# Nanobody edits against a Thermococcus DUF2283 protein

Target, the DUF2283 domain-containing protein from Thermococcus: MKVRYDPRGDILYIEVSSGKAAETVEIDDDLLVDYDEKGNIVGIEIWRAREVLLGEMFRKIKELGLDLKTAEVEG

Starting nanobody, numbered sequentially along the chain: QLQLVESGGGLVQAGGSLRLSCTASGSFLRMGWFRQGPGKEREFVAVIFLSSGRIYYVDSVKGRFTISRDNAKNTLYLQMNSLKSEDTAVYYCAASDRNIFDIDYWGKGTRVTVSS

Here is the predicted structure of the unmutated complex.
Amino acid sequence: MKVRYDPRGDILYIEVSSGKAAETVEIDDDLLVDYDEKGNIVGIEIWRAREVLLGEMFRKIKELGLDLKTAEVEG
Amino acid sequence: QLQLVESGGGLVQAGGSLRLSCTASGSFLRMGWFRQGPGKEREFVAVIFLSSGRIYYVDSVKGRFTISRDNAKNTLYLQMNSLKSEDTAVYYCAASDRNIFDIDYWGKGTRVTVSS
């Protein structure tokens, strides 16, 4: 499973498998899913990923004891 | 069979405006604009999802660029206002039924040069 992120566009893509996508479906609210020919999920695309993942980011920060900063992620 | 044809690029002074057009010959999940500046990788600029009408922009152009679509003409527009020298690039129309990192359909590009 691979994760690709474009911080300038705030787009997260989770490659669930290396198979070829045959169809992409817009599920809802910034979420798209890629399916292969057999109907298996091969990828997940999340737009506005920072907003979608905000709760997870706060939980992660607490687990690691990190200071929250507006990181210098270019873009 | 599937074609994307851009137009509207040119030379403009900083602070100026341009409107790009892209005419498509097919149906897609989404259409959008990418750009490639000198010595840089191609980067996402804006997208519109054709069923929902949702629109997303890269942070550096928010408030300055507006994407829109004329469904009757199957034409995508990018209105670029308050242009900066950093906006100098070849702008590509793109269309996809797949994820945004693996675009299959690209236009040939239209050059935008912003002079100071």

Every structure and outcome here was computed, and none was measured in a lab.

## Step 1: Phe49 to Tyr and Asp97 to Ser

Predicted binding after editing the binder's Phe49 to Tyr and Asp97 to Ser was about unchanged. Neither design could be placed reliably on the target, so there were no contacts to compare. The start remained the running best.

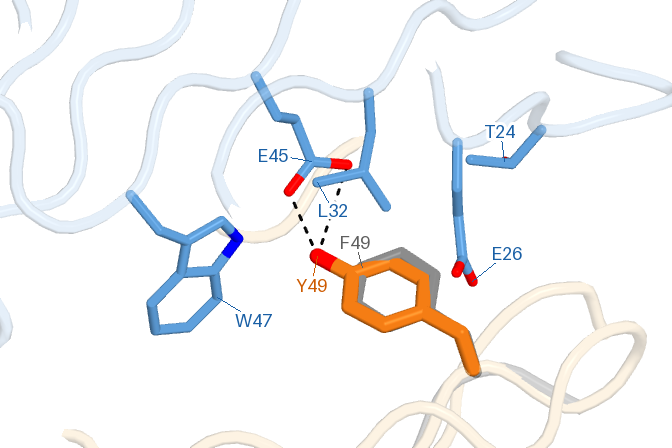
Phe49 (gray) to Tyr (orange), with the old binder laid onto the new pose and target Glu26, Leu32 and Trp47 in blue. Here and below, any dashes link polar atoms that lie close in one sampled model; a bond that most other predictions lack is treated as absent in the text.

## Step 2: Arg30 to Gln and Asp97 to Asn

As a variant of the running best, Arg30 to Gln with Asp97 to Asn was a weaker predicted binder. Each edit removed a charge, but with both made together and no dependable pose, neither could be blamed.

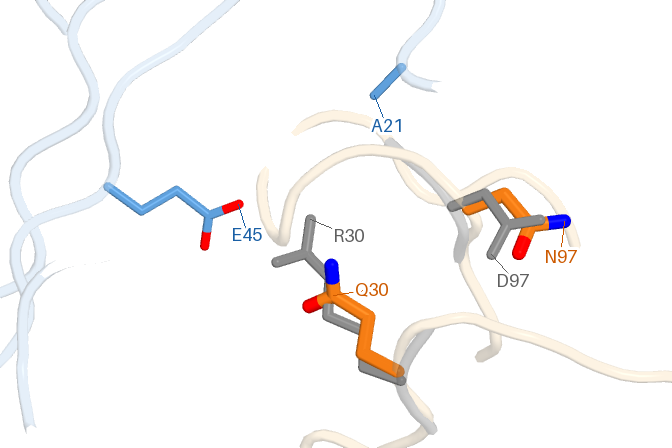
Arg30 to Gln and Asp97 to Asn with target Ala21 and Glu45, the old binder laid onto the new pose.

## Step 3: Tyr56 to Phe

Relative to the running best, Tyr56 to Phe gave a roughly equivalent predicted binder and was not kept. The ring lost its hydroxyl, but both placements were too uncertain to show what that group did.

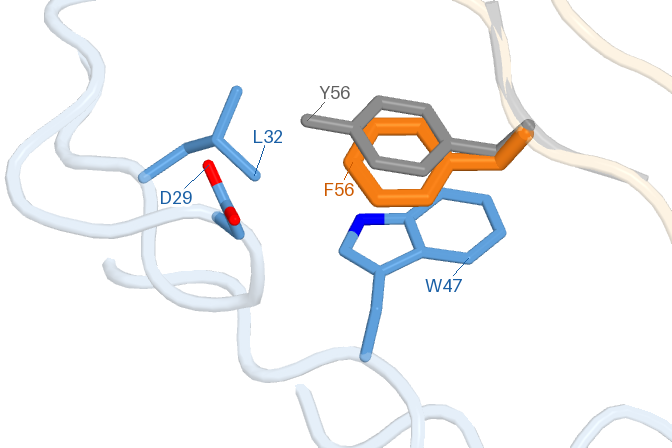
Tyr56 to Phe with target Asp29, Leu32 and Trp47, the old binder laid onto the new pose.

## Step 4: Leu29 to Val

The Leu29 to Val variant's predicted affinity increased greatly, making it the running best. The binder now had a credible pose, with Val29 resting against target Thr24. Valine is shorter than leucine and may have fitted more easily beside that strand, though there were no reliable earlier contacts to confirm this.

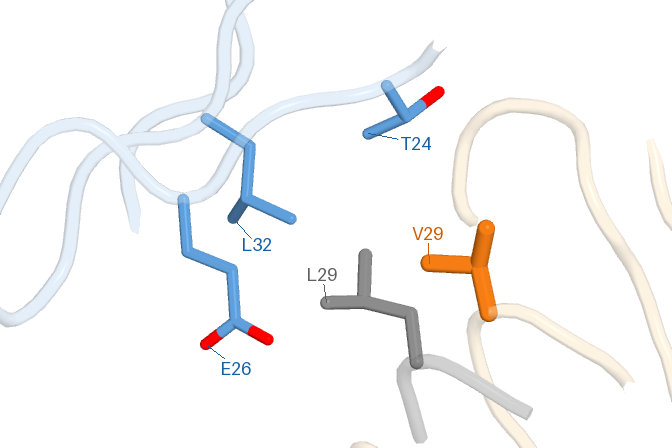
Leu29 to Val with target Thr24, Glu26 and Leu32.

## Step 5: Asn99 to Gly

When Asn99 to Gly went into the binder, predicted affinity fell sharply. Asn99 had lain against target Tyr13, and the variant had no trustworthy pose. Glycine removes the side chain and frees the backbone, either of which could have unsettled this binder loop.

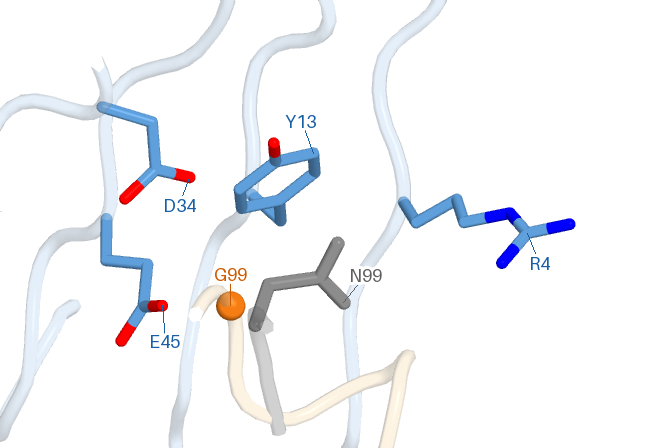
Asn99 to Gly with target Arg4, Tyr13, Asp34 and Glu45.

## Step 6: Ile100 to Phe

Predicted binding improved after Ile100 to Phe, and the edit was carried forward. Ile100 had touched target Ile11, Glu45 and Trp47. Phenylalanine kept Ile11, Trp47 and a backbone hydrogen bond to Glu45, while trading packing against Glu45 for target Asp6.

The larger ring probably covered this hydrophobic patch better, even though binder Phe44 lost its own contact with target Ile11.

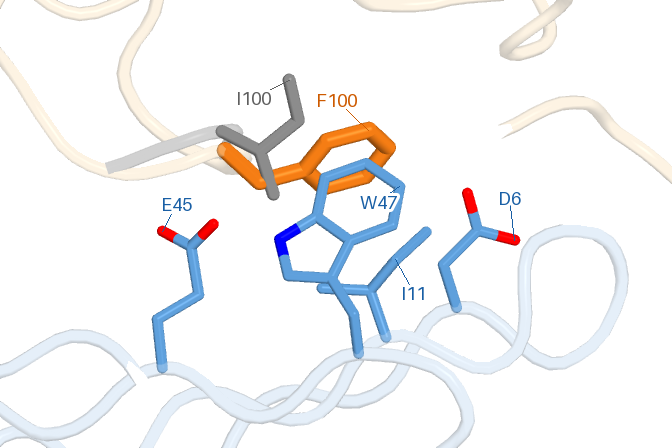
Ile100 to Phe with target Asp6, Ile11, Glu45 and Trp47.

## Step 7: Asn99 to Met

As a variant of the running best, Asn99 to Met was a far weaker predicted binder. Packing against target Tyr13 again gave way to an uncertain pose. With both glycine and a longer, greasier residue faring badly, the position appeared to prefer a compact polar side chain.

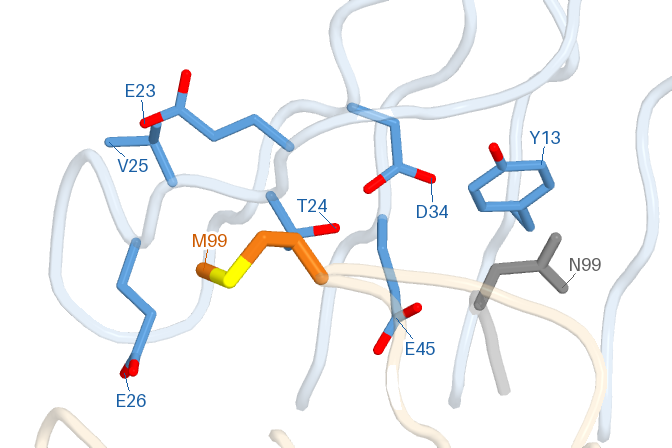
Asn99 to Met, laid onto the earlier pose, with target Tyr13, Thr24, Asp34 and Glu45.

## Step 8: Arg30 to Tyr

Relative to the running best, Arg30 to Tyr made a much poorer predicted binder. Arg30 had formed a salt bridge with target Glu45, whereas tyrosine found no stable partner. The bridge from binder Asp102 to target Arg4 also disappeared. A neutral ring presumably could not replace a long, positive side chain opposite a carboxylate.

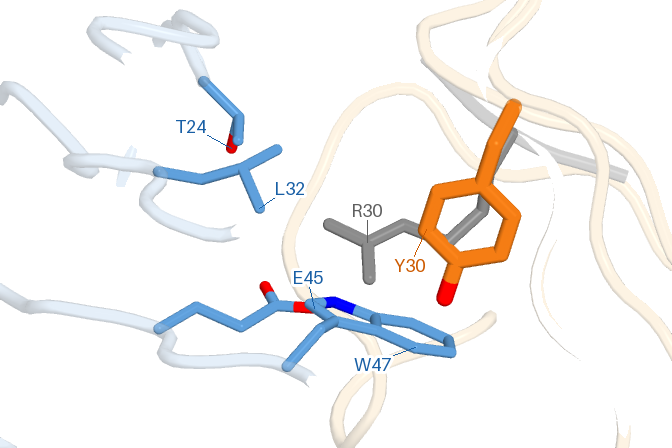
Arg30 to Tyr with target Thr24, Leu32, Glu45 and Trp47.

## Step 9: Tyr56 to Leu

The Tyr56 to Leu variant's modelled affinity decreased steeply. Tyr56 had hydrogen-bonded to both the backbone and side chain of target Asp30, and packed against target Asp30, Trp47 and Arg48. Leucine has neither a hydroxyl nor a flat ring, which may be why the variant lacked a convincing pose.

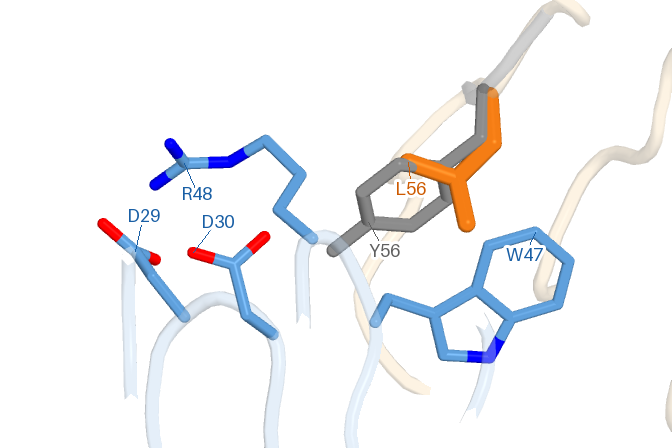
Tyr56 to Leu, laid onto the earlier pose, with target Asp29, Asp30, Trp47 and Arg48.

## Step 10: Val29 to Ser

With Val29 to Ser in the binder, predicted affinity held about level, and valine stayed. Serine gave up the contact with target Thr24 and made no lasting replacement, so that contact seemed dispensable. The gain in step 4 therefore probably came more from removing leucine's bulk than from valine's packing.

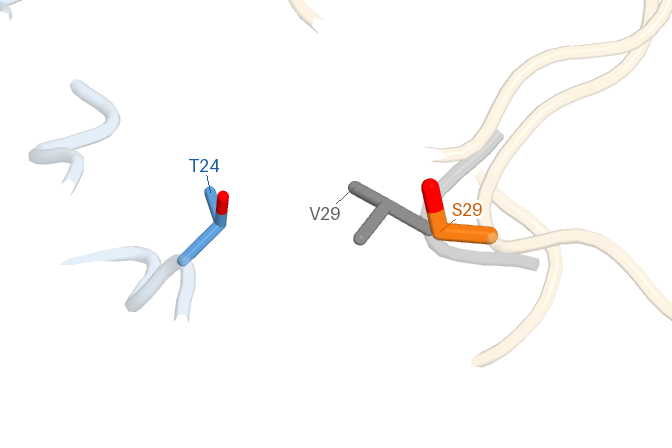
Val29 to Ser with target Thr24.

## Step 11: Phe100 to Leu

Predicted binding after Phe100 to Leu was greatly reduced. The ring had contacted target Asp6, Ile11 and Trp47, while the leucine variant could not be placed with confidence. Since isoleucine, which is the same size, had supported a pose, shape seemed to matter here as well as hydrophobicity.

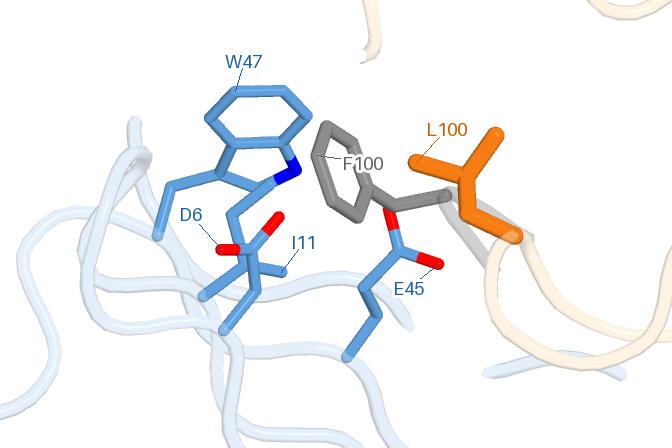
Phe100 to Leu with target Asp6, Ile11, Glu45 and Trp47.

## Step 12: Tyr56 to His

The Tyr56 to His variant was a weaker predicted binder than the running best. Histidine still met target Trp47 and made a hydrogen bond to the backbone of target Asp29, but lost target Asp30 and Arg48. Binder Phe44 also came away from target Gly9.

The penalty was smaller than with leucine, suggesting that a polar aromatic ring did part of tyrosine's job but lacked its reach.

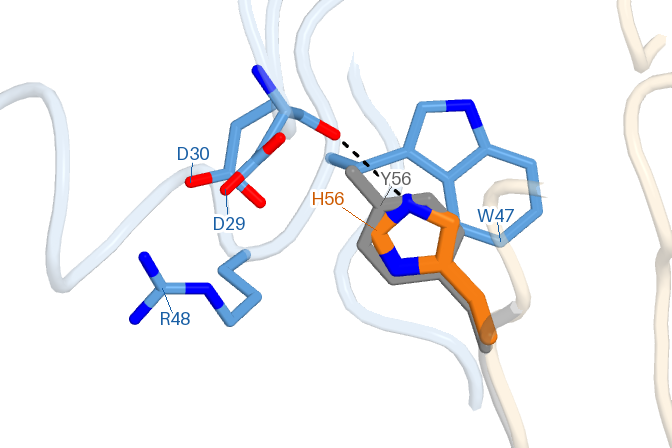
Tyr56 to His with target Asp29, Asp30, Trp47 and Arg48.

## Step 13: Asp102 to Leu

Relative to the running best, Asp102 to Leu produced a far poorer predicted binder. Asp102 had made a salt bridge with target Arg4, and the variant's pose was unreliable. The cost could have come from losing that pairing or from putting a hydrophobic group at a polar loop position.

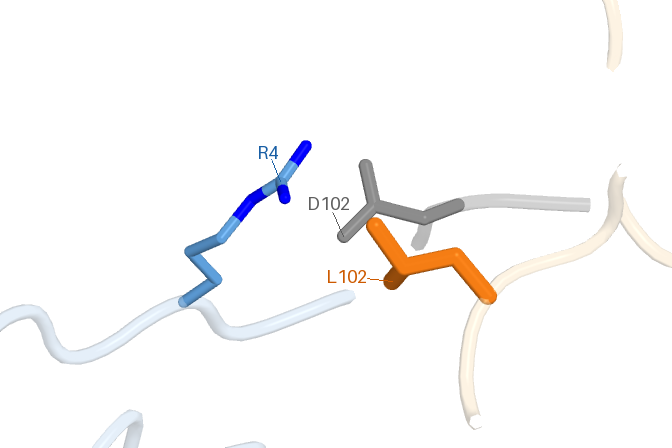
Asp102 to Leu, laid onto the earlier pose, with target Arg4.

## Step 14: Phe49 to Asn

The Phe49 to Asn variant's computed affinity dropped heavily. Phe49 had sat against target Glu26, Leu32 and Trp47, and no firm pose emerged without it. A small amide was probably a poor cover for the nonpolar leucine and tryptophan surfaces.

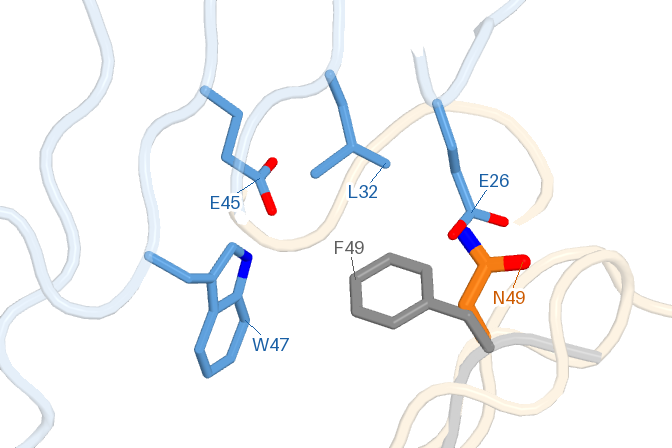
Phe49 to Asn, laid onto the earlier pose, with target Glu26, Leu32, Glu45 and Trp47.

## Step 15: Phe49 to Trp

When Phe49 to Trp was introduced, predicted affinity fell a long way. The pose that had brought position 49 against target Glu26, Leu32 and Trp47 was no longer dependable. Aromatic character alone seemed insufficient, and the double ring may have been too bulky.

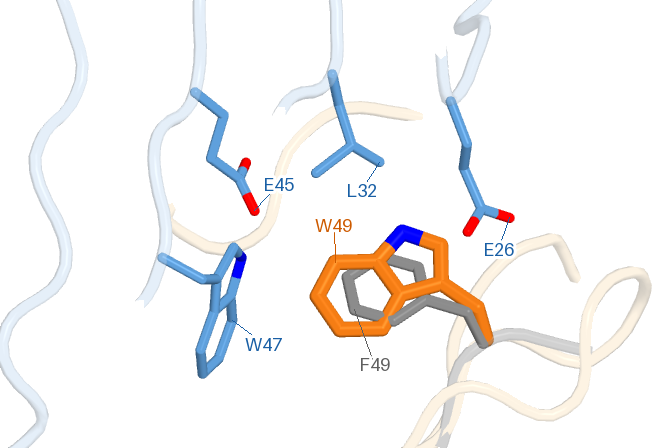
Phe49 to Trp, laid onto the earlier pose, with target Glu26, Leu32, Glu45 and Trp47.

## Step 16: Asp97 to Asn and Asp104 to Glu

Predicted binding improved after Asp97 to Asn and Asp104 to Glu, and both joined the running best. Before and after, binder position 97 only grazed target Thr24, and position 104 had no persistent target contact. The contacts did not explain the gain, and neither edit could be credited alone.

Binder Asp102 also lost its salt bridge to target Arg4, which suggested that the penalty in step 13 involved more than that bridge.

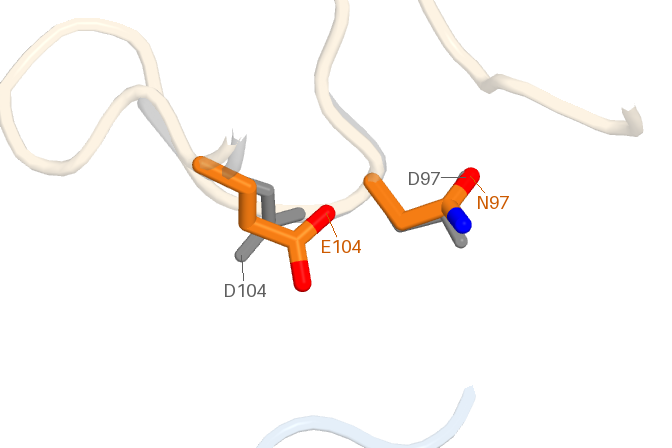
Asp97 to Asn and Asp104 to Glu, with no target residue near enough to draw.

## Step 17: Phe101 to Glu

As a variant of the running best, Phe101 to Glu was a much weaker predicted binder. Phe101 had spanned target Arg4, Tyr5, Asp6, Ile11 and Tyr13. Glutamate kept only the Tyr13 packing and formed a salt bridge with Arg4.

Elsewhere, hydrogen bonds appeared from binder Arg30 and the backbone of binder Arg98 to target Thr24, and from binder Asn99 to target Tyr13. Meanwhile, binder Val29 lost target Thr24, and binder Phe100 lost target Asp6. The new polar contacts apparently could not repay the loss of broad aromatic packing.

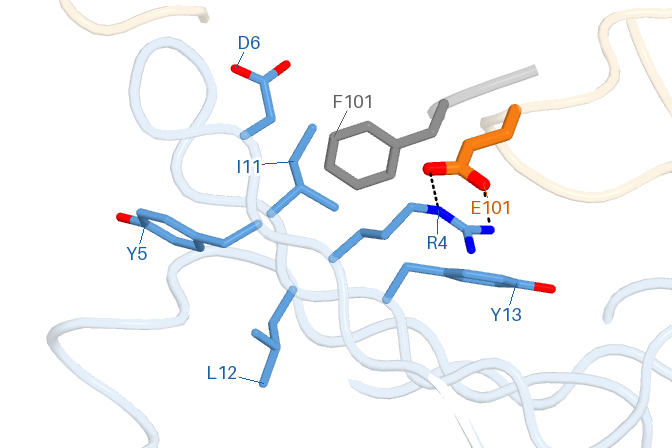
Phe101 to Glu with target Arg4, Tyr5, Asp6, Ile11 and Tyr13.

## The overall best design

The best design came from step 16 and carried Leu29 to Val, Ile100 to Phe, Asp97 to Asn and Asp104 to Glu. Its predicted binding was far better than the start's, with moderate confidence in the interface.

Final sequence: QLQLVESGGGLVQAGGSLRLSCTASGSFVRMGWFRQGPGKEREFVAVIFLSSGRIYYVDSVKGRFTISRDNAKNTLYLQMNSLKSEDTAVYYCAASNRNFFDIEYWGKGTRVTVSS

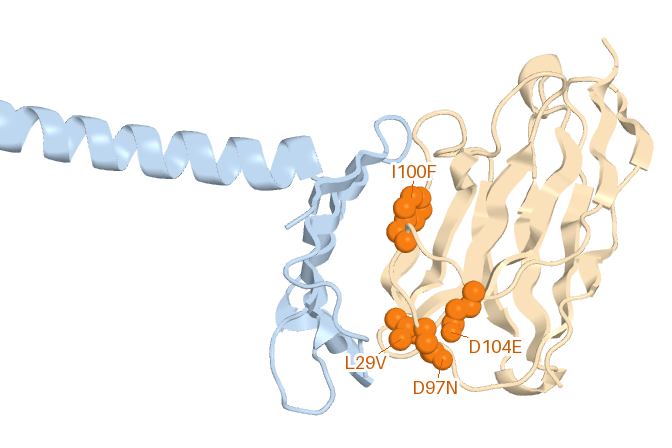
The final complex, with the target pale blue, the binder pale orange and side chains that differ from the start as orange spheres.

## What this target wants from a binder

The predictions favored well-fitted aromatic rings over the target's strands: binder Phe49 on target Leu32 and Trp47, Phe100 on target Ile11 and Trp47, and Phe101 across target Arg4, Ile11 and Tyr13. Binder Tyr56 combined ring packing with hydrogen bonds to target Asp30.

Around those rings, they favored binder Arg30 opposite target Glu45, a compact Asn99 against target Tyr13, a small residue such as valine or serine at binder position 29, and aspartate over leucine at 102. Salt bridges from binder Glu43 to target Arg8 and from binder Arg54 to target Asp29 were also modelled, though no edit tested them.

The binder changes to avoid, by these predictions, were leucine at 29, 56 or 100, histidine at 56, a much smaller or larger residue at 49, glycine or methionine at 99, loss of the charge at 30, and trading the ring at 101 for a salt bridge.